# Side-chain choices in a minibinder against a fungal HscB protein

The target was a co-chaperone HscB, C-terminal oligomerization domain-containing protein from Glomeromycetes fungi, or possibly one domain of it. The site was a broad, mostly helical surface mixing charged and hydrophobic side chains.

Target sequence: MPKVHRHCWKCSSEIDYLSIHCNRKDCGVIQSVFPNDVTYFEILGAGNKINGQLQPTYDIDPGQLRRNFLLLQQRVHPDSYSTKEDRQEYNYASQQSSLINKAYQVLRDPLSRAKYMLQLNNISISESESLQDQELLMEILDVREQLEEATNENNVKAIKNESEDKINNIIVELSQAFNSNDFYMAKELTVKLQYWYNIRNATIDWQPGKRVEIFH

The starting binder was a 93-residue helical protein: DFKRLDDDLDRAFDDADDNRFDGNLNKFLDALDKIFREFREELRAIIREGKEQARQGGDADEARRRLAERMADLRALYRGRFRQAIQQFAQRR

Backbone model:
Amino acid sequence: MPKVHRHCWKCSSEIDYLSIHCNRKDCGVIQSVFPNDVTYFEILGAGNKINGQLQPTYDIDPGQLRRNFLLLQQRVHPDSYSTKEDRQEYNYASQQSSLINKAYQVLRDPLSRAKYMLQLNNISISESESLQDQELLMEILDVREQLEEATNENNVKAIKNESEDKINNIIVELSQAFNSNDFYMAKELTVKLQYWYNIRNATIDWQPGKRVEIFH
Amino acid sequence: DFKRLDDDLDRAFDDADDNRFDGNLNKFLDALDKIFREFREELRAIIREGKEQARQGGDADEARRRLAERMADLRALYRGRFRQAIQQFAQRR
Repeated sequence: MPKVHRHCWKCSSEIDYLSIHCNRKDCGVIQSVFPNDVTYFEILGAGNKINGQLQPTYDIDPGQLRRNFLLLQQRVHPDSYSTKEDRQEYNYASQQSSLINKAYQVLRDPLSRAKYMLQLNNISISESESLQDQELLMEILDVREQLEEATNENNVKAIKNESEDKINNIIVELSQAFNSNDFYMAKELTVKLQYWYNIRNATIDWQPGKRVEIFH
Repeated sequence: DFKRLDDDLDRAFDDADDNRFDGNLNKFLDALDKIFREFREELRAIIREGKEQARQGGDADEARRRLAERMADLRALYRGRFRQAIQQFAQRR
């Protein structure tokens, strides 16, 4: 995307569109949240640099993402601004911290990352598209029935392992689809991924006559 | 107040994400979870009834066969409900 300059809310000097603090040495105040066209990839410095520009990518180094997240939070956490006389910096720090947290939560998870990347490309799912794969739907039904009929933890663990294998395979295919810009294949794979996430979540919640619902 | 602000912002971001991509799929998955919760409750009831009938005496092999038949019938009923949910959710001609 083309770079758009912003202006510091306090001193009106020009700042880079990704700056969190004013560049001027005698100002340095924290800025409001980024414009809506700034991606979570840009916020967290995640992605592939191609011709000097950061491009979204499905293949993210989890360690680097976490390090970038923690460094950004250290700079903006509201506790660092709780004693400021100007409450505006505290408010912006809170908003920046929440946005950075949301960006991290979306990018760290393969399902939400895939959904976000489709969203960036204006791809959505219609009702008919989510139900096109009747063979998948029957497979999901069979696995959910097996789970509800399970009598011991070994049966549930086998179903959990199957769901995890399906999830891992779909993640590899999503990587290939996004790398080749095949967004419609990526859409189909994301629907499959969401179904298998549903199965895995059900295995986590399973307990025979002990705990039917998650305690929260 | 810090915690309350974070909760409000998280709620706003979550609502926006849900509306953009997968609102209809989430509704279908919620319907599936309800169907399977009902299946689980009825399955457990059938198993309890079968165990009680076995305790009351008689042919234990027949009691097990009757339990298996009731479980198969319940499974067929809920497969029908699953197909009905697919039709209702898709509503496409």

Binding was never measured; every structure and outcome here was computed. Each round changed the parent, the best design up to that point. Substitutions always refer to the binder.

## Facing the acidic patch

In round 1, F39→Y in helix 2 was predicted to strengthen binding. The phenylalanine had rested against target E148 and E149. Tyrosine kept that packing and added a hydrogen bond to E149, so its hydroxyl probably made the ring a better fit for this polar surface. The variant became the parent.

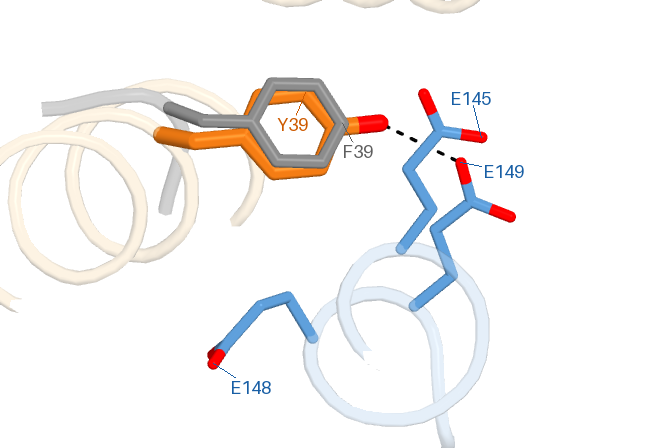
F39→Y beside target E145, E148 and E149, with the old side chain gray, the new one orange and target residues blue. Here and below, any dashes link polar atoms that lie close in one sampled model; the description keeps to bonds found in a majority of the models.

With R79→T in helix 3, round 2's binder was predicted to grip the target far worse. Arginine had lain against target L141 and E145 and formed salt bridges with D142 and E145. The variant could not be placed reliably, plausibly because threonine lacks both the reach and the charge. The parent stayed.

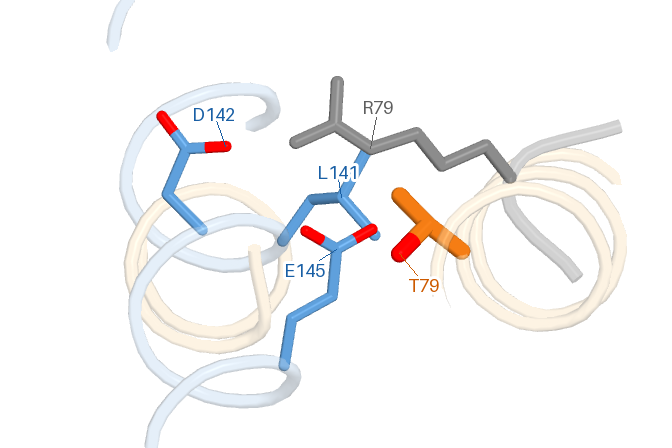
R79→T overlaid on the parent's pose, near target L141, D142 and E145.

Round 3's R40→V variant, altered in helix 2, was expected to bind much more weakly than the parent. Valine still touched target E148 but could not keep arginine's salt bridge to it. The binder shifted, gaining some contacts while its L25 left target S130 and Y195. The charge pair may therefore have helped position the whole helix, and R40 was retained.

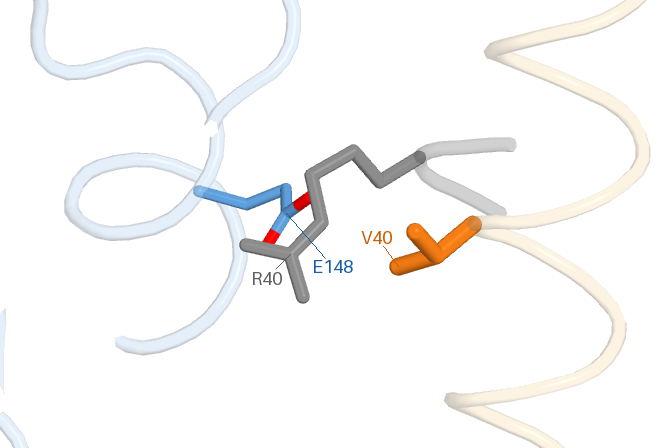
R40→V beside target E148, with the old binder overlaid on the new pose.

## Helix 3, helix 1 and the loop

Versus the parent, round 4's F89→L variant was predicted to be a much weaker binder. Both side chains met target L131 from near the end of helix 3. The pose moved, however: binder N24 lost its hydrogen bond to target E127, while binder R83 reached target M138. The ring may have helped seat this end of the binder, though the contacts did not explain the size of the loss. F89 stayed.

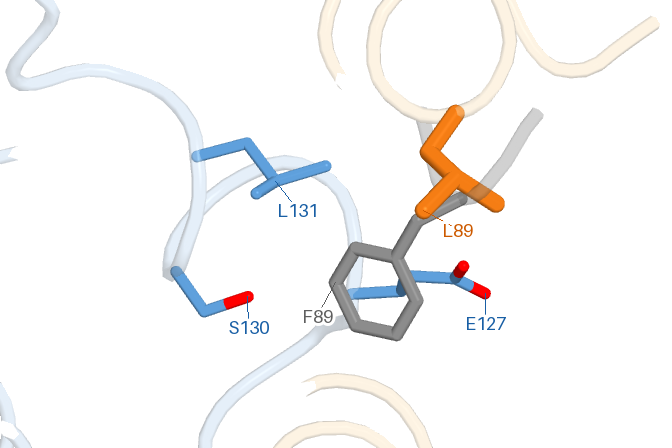
F89→L near target E127, S130 and L131.

In round 5, the sequence containing F13→Y in helix 1 bound about as tightly as the parent in the model. Phenylalanine had only grazed target K102, whereas tyrosine settled against target Y40 and K102 in a shifted pose. The extra contact brought no evident benefit, and the substitution was not kept.

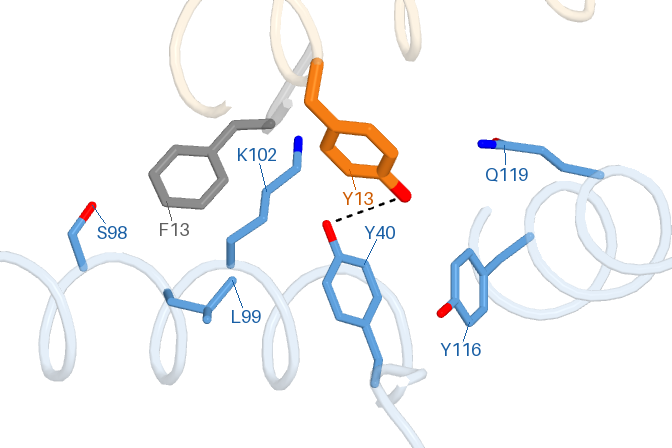
F13→Y among target residues including Y40 and K102.

Round 6's A16→G, in the loop after helix 1, was predicted to leave binding about as it was. Neither residue made lasting contact with the target. The pose shifted and binder F21 left target S124, apparently at little cost. The parent was unchanged.

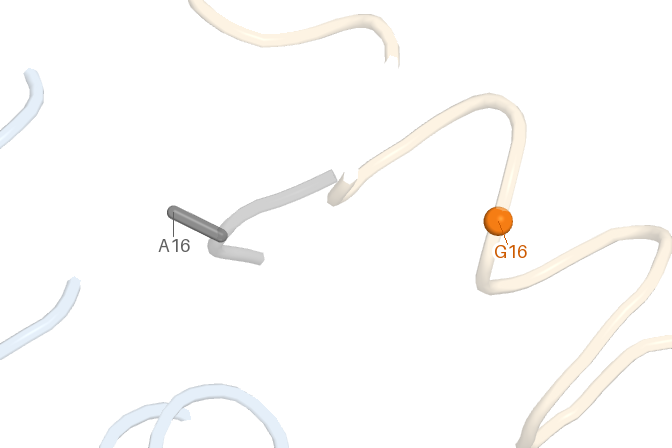
A16→G with the old binder overlaid on the new pose and no target residue near enough to draw.

## Along helix 2

With N26→D in round 7, the binder was predicted to hold the target far less well. Asparagine had formed a hydrogen bond with target Q194, and the variant had no dependable pose. Aspartate is similar in size and can still accept hydrogen bonds, so the cause was unclear. It was not adopted.

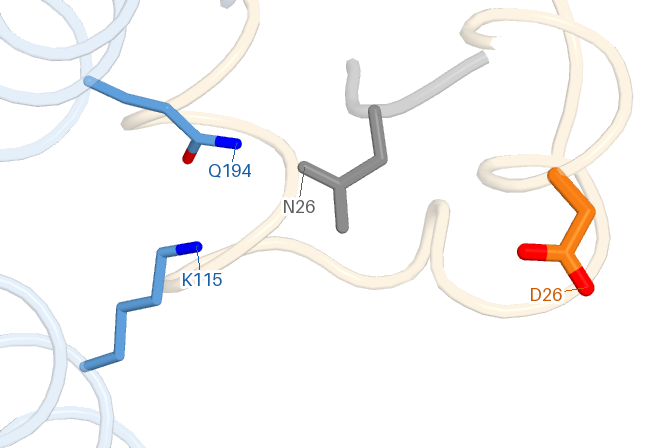
N26→D overlaid on the parent's pose, near target K115 and Q194.

The F36→Y variant of round 8 was expected to show far weaker binding than the parent. F36 had nestled among target L141, R144, E145 and E148, and with tyrosine no trustworthy pose emerged. Unlike position 39, this more enclosed spot may have had no room for a hydroxyl. Phenylalanine was retained.

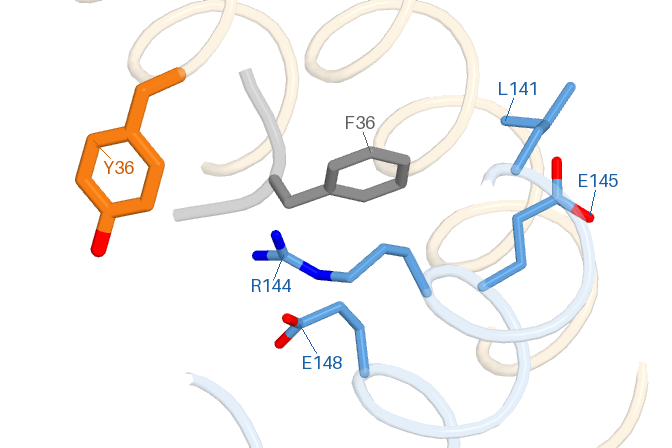
F36→Y overlaid on the parent's pose, among target L141, R144, E145 and E148.

Against the parent, round 9's R44→P variant was predicted to be the weaker binder. Arginine had donated a hydrogen bond to the backbone of target Q207, in a loop. Proline touched target V212 instead. Losing that bond, along with proline's tendency to distort helices, could explain the decline. R44 stayed.

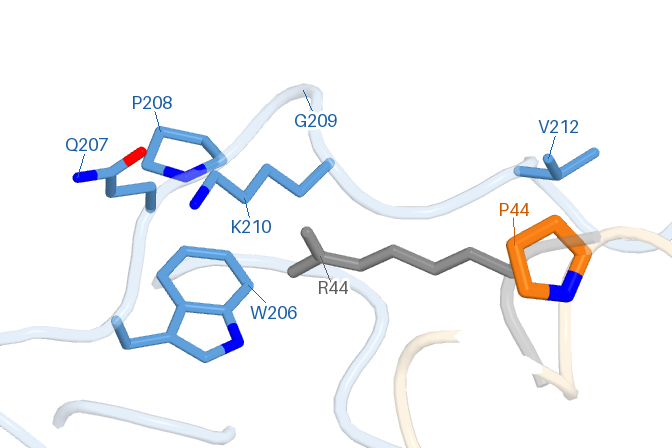
R44→P beside the target loop containing Q207 and V212.

## The rim of the interface

In round 10, the sequence carrying D18→A in the loop was modelled as binding with roughly unchanged tightness. Aspartate had just brushed target Q119, and alanine had no regular partner. The binder shifted and its N24 lost the hydrogen bond to target E127, suggesting that this bond alone did not explain round 4. The substitution was set aside.

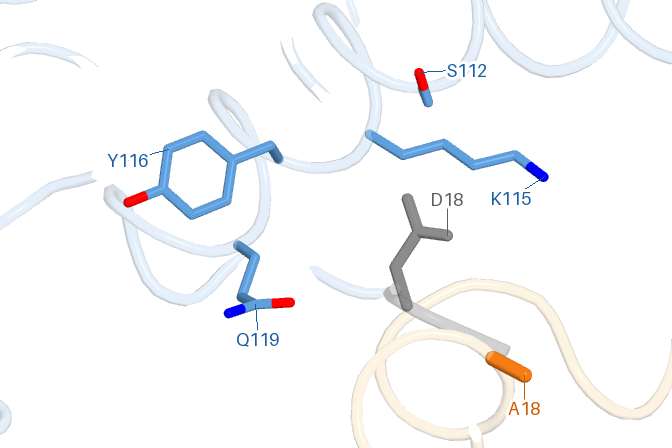
D18→A near target S112, K115, Y116 and Q119.

Round 11 combined L9→Q in helix 1, L43→V in helix 2 and F89→D in helix 3, which together were predicted to weaken binding. The two leucines had packed against target Q95 and E149, respectively, and their replacements lost those contacts. D89 still touched target L131 but put a negative charge near target E127. The pose also moved. Lost packing and repulsion were both plausible causes, but could not be separated, and none of the substitutions was kept.

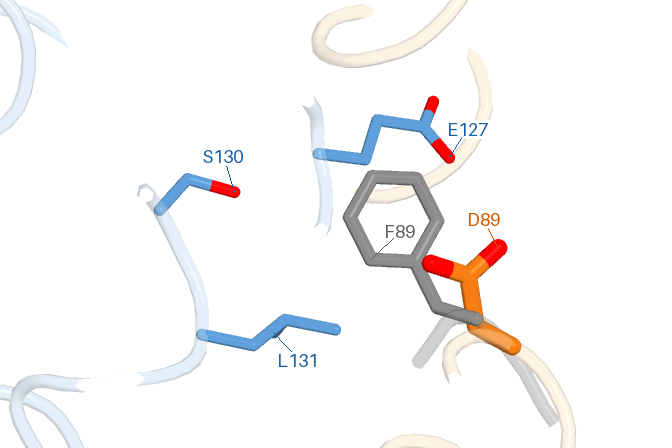
F89→D near target E127, S130 and L131.

With I47→R in helix 2, round 12's binder was predicted to grip the target better. Isoleucine had made no consistent contact, while the longer arginine reached the backbone of target E149 and formed a hydrogen bond. That bond, with a positive charge beside an acidic patch, probably outweighed binder R79 losing its salt bridge to target D142 and its packing on E145. This variant became the parent.

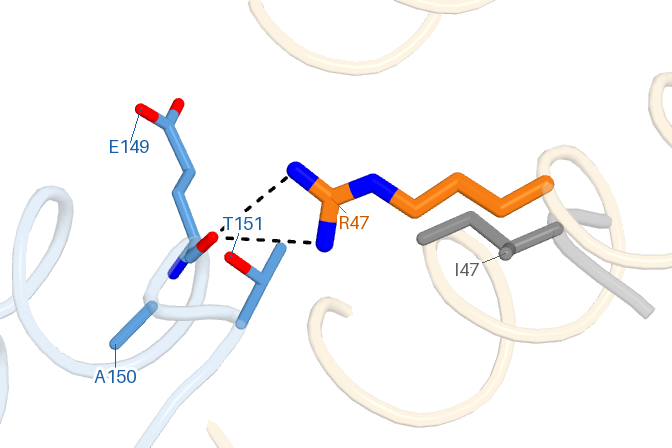
I47→R near target E149, A150 and T151.

## Helix 3 and its neighbors

Round 13's variant, with F2→Y in helix 1 and R75→Q and F82→T in helix 3, was expected to bind far more weakly than the parent. F2 had had no stable target contact, R75 had packed against target E145 and formed a salt bridge with E149, and F82 had lightly touched target L141. The variant gave no credible pose. Losing the salt bridge was a reasonable suspect, but no substitution was tested alone. The parent stayed.

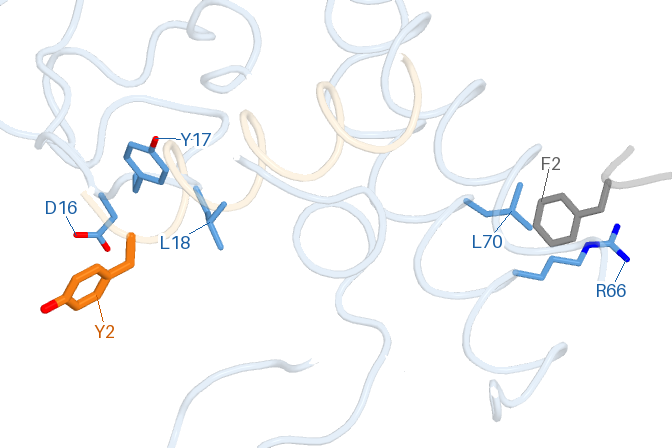
F2→Y overlaid on the parent's pose, near target residues including R66 and L70.

Compared with the parent, round 14's variant, with N24→F in helix 2 and R83→F and A90→R in helix 3, was predicted to be the stronger binder. F24 gave up asparagine's hydrogen bond to target E127 but packed across E127, S130 and L131. Where R83 had had no steady partner, F83 lay on target M138 and L141. A90 had scarcely reached target L131, whereas R90 packed against it and formed hydrogen bonds with its backbone and with Q134. Binder R79 also gained packing on target L141. Fuller coverage of this hydrophobic stretch probably helped, though no single substitution could be credited. All three were carried forward.

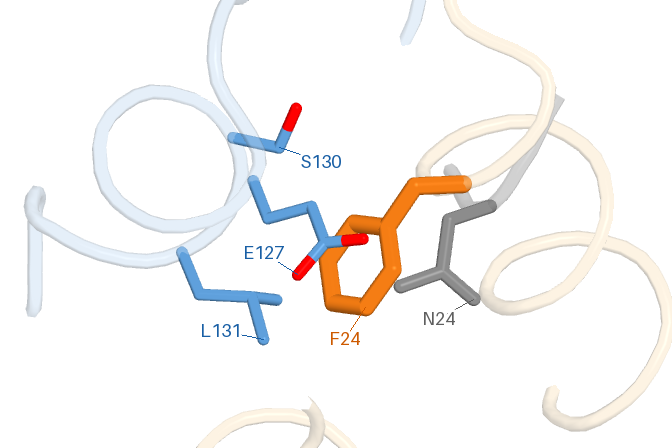
N24→F beside target E127, S130 and L131.

In round 15, the sequence containing R11→Q in helix 1 and N26→D and A45→D in helix 2 was computed to bind about as tightly as the parent. Positions 11 and 45 had no persistent target contact before or after. Although the pose shifted, D26 kept the hydrogen bond to target Q194. The contrast with round 7 suggested that aspartate's effect depended on the rest of the binder. The parent was retained.

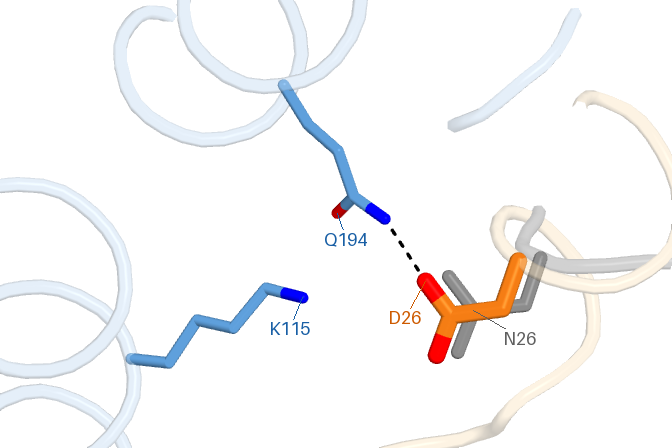
N26→D near target K115 and Q194.

## What the target favored

The best design came from round 14 and carried N24→F, F39→Y, I47→R, R83→F and A90→R. It was predicted to bind far better than the starting design, through a confidently modelled interface.

Final sequence: DFKRLDDDLDRAFDDADDNRFDGFLNKFLDALDKIFREYREELRAIRREGKEQARQGGDADEARRRLAERMADLRALYRGRFFQAIQQFRQRR

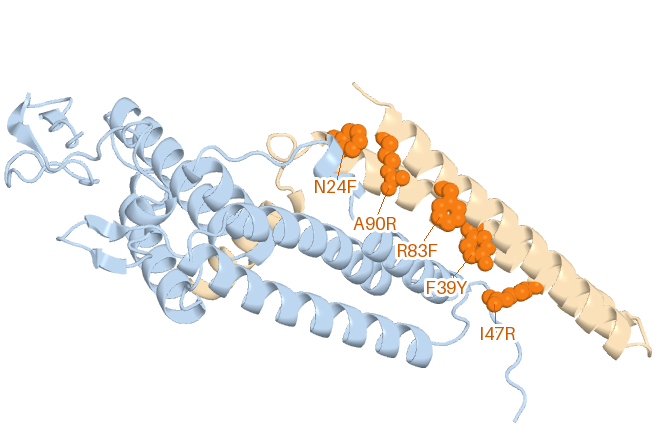
The final complex, with the target pale blue, the binder pale orange and side chains that differ from the start as orange spheres.

The predictions favored an interface carried mainly by binder helices 2 and 3. Toward the target's acidic D142, E145, E148 and E149, they favored arginines at binder positions 40 and 79 and, less certainly, 75. They also favored hydrogen-bond donors nearby: tyrosine at 39, and arginines at 44 and 47 reaching the target backbone.

Along target L131, M138 and L141, the predictions favored phenylalanine at binder positions 36 and 89 and, as a group, F24, F83 and R90. Binder L25, F28, L29 and D33 also met the target, around Y195 and N198, but were never varied.

The predictions argued against short, uncharged replacements for the salt-bridging arginines, a hydroxyl at 36, proline at 44 and a smaller side chain at 89. Aspartate at 26 was tolerated in only one of two settings, while the substitutions tried at 13, 16 and 18 made little predicted difference.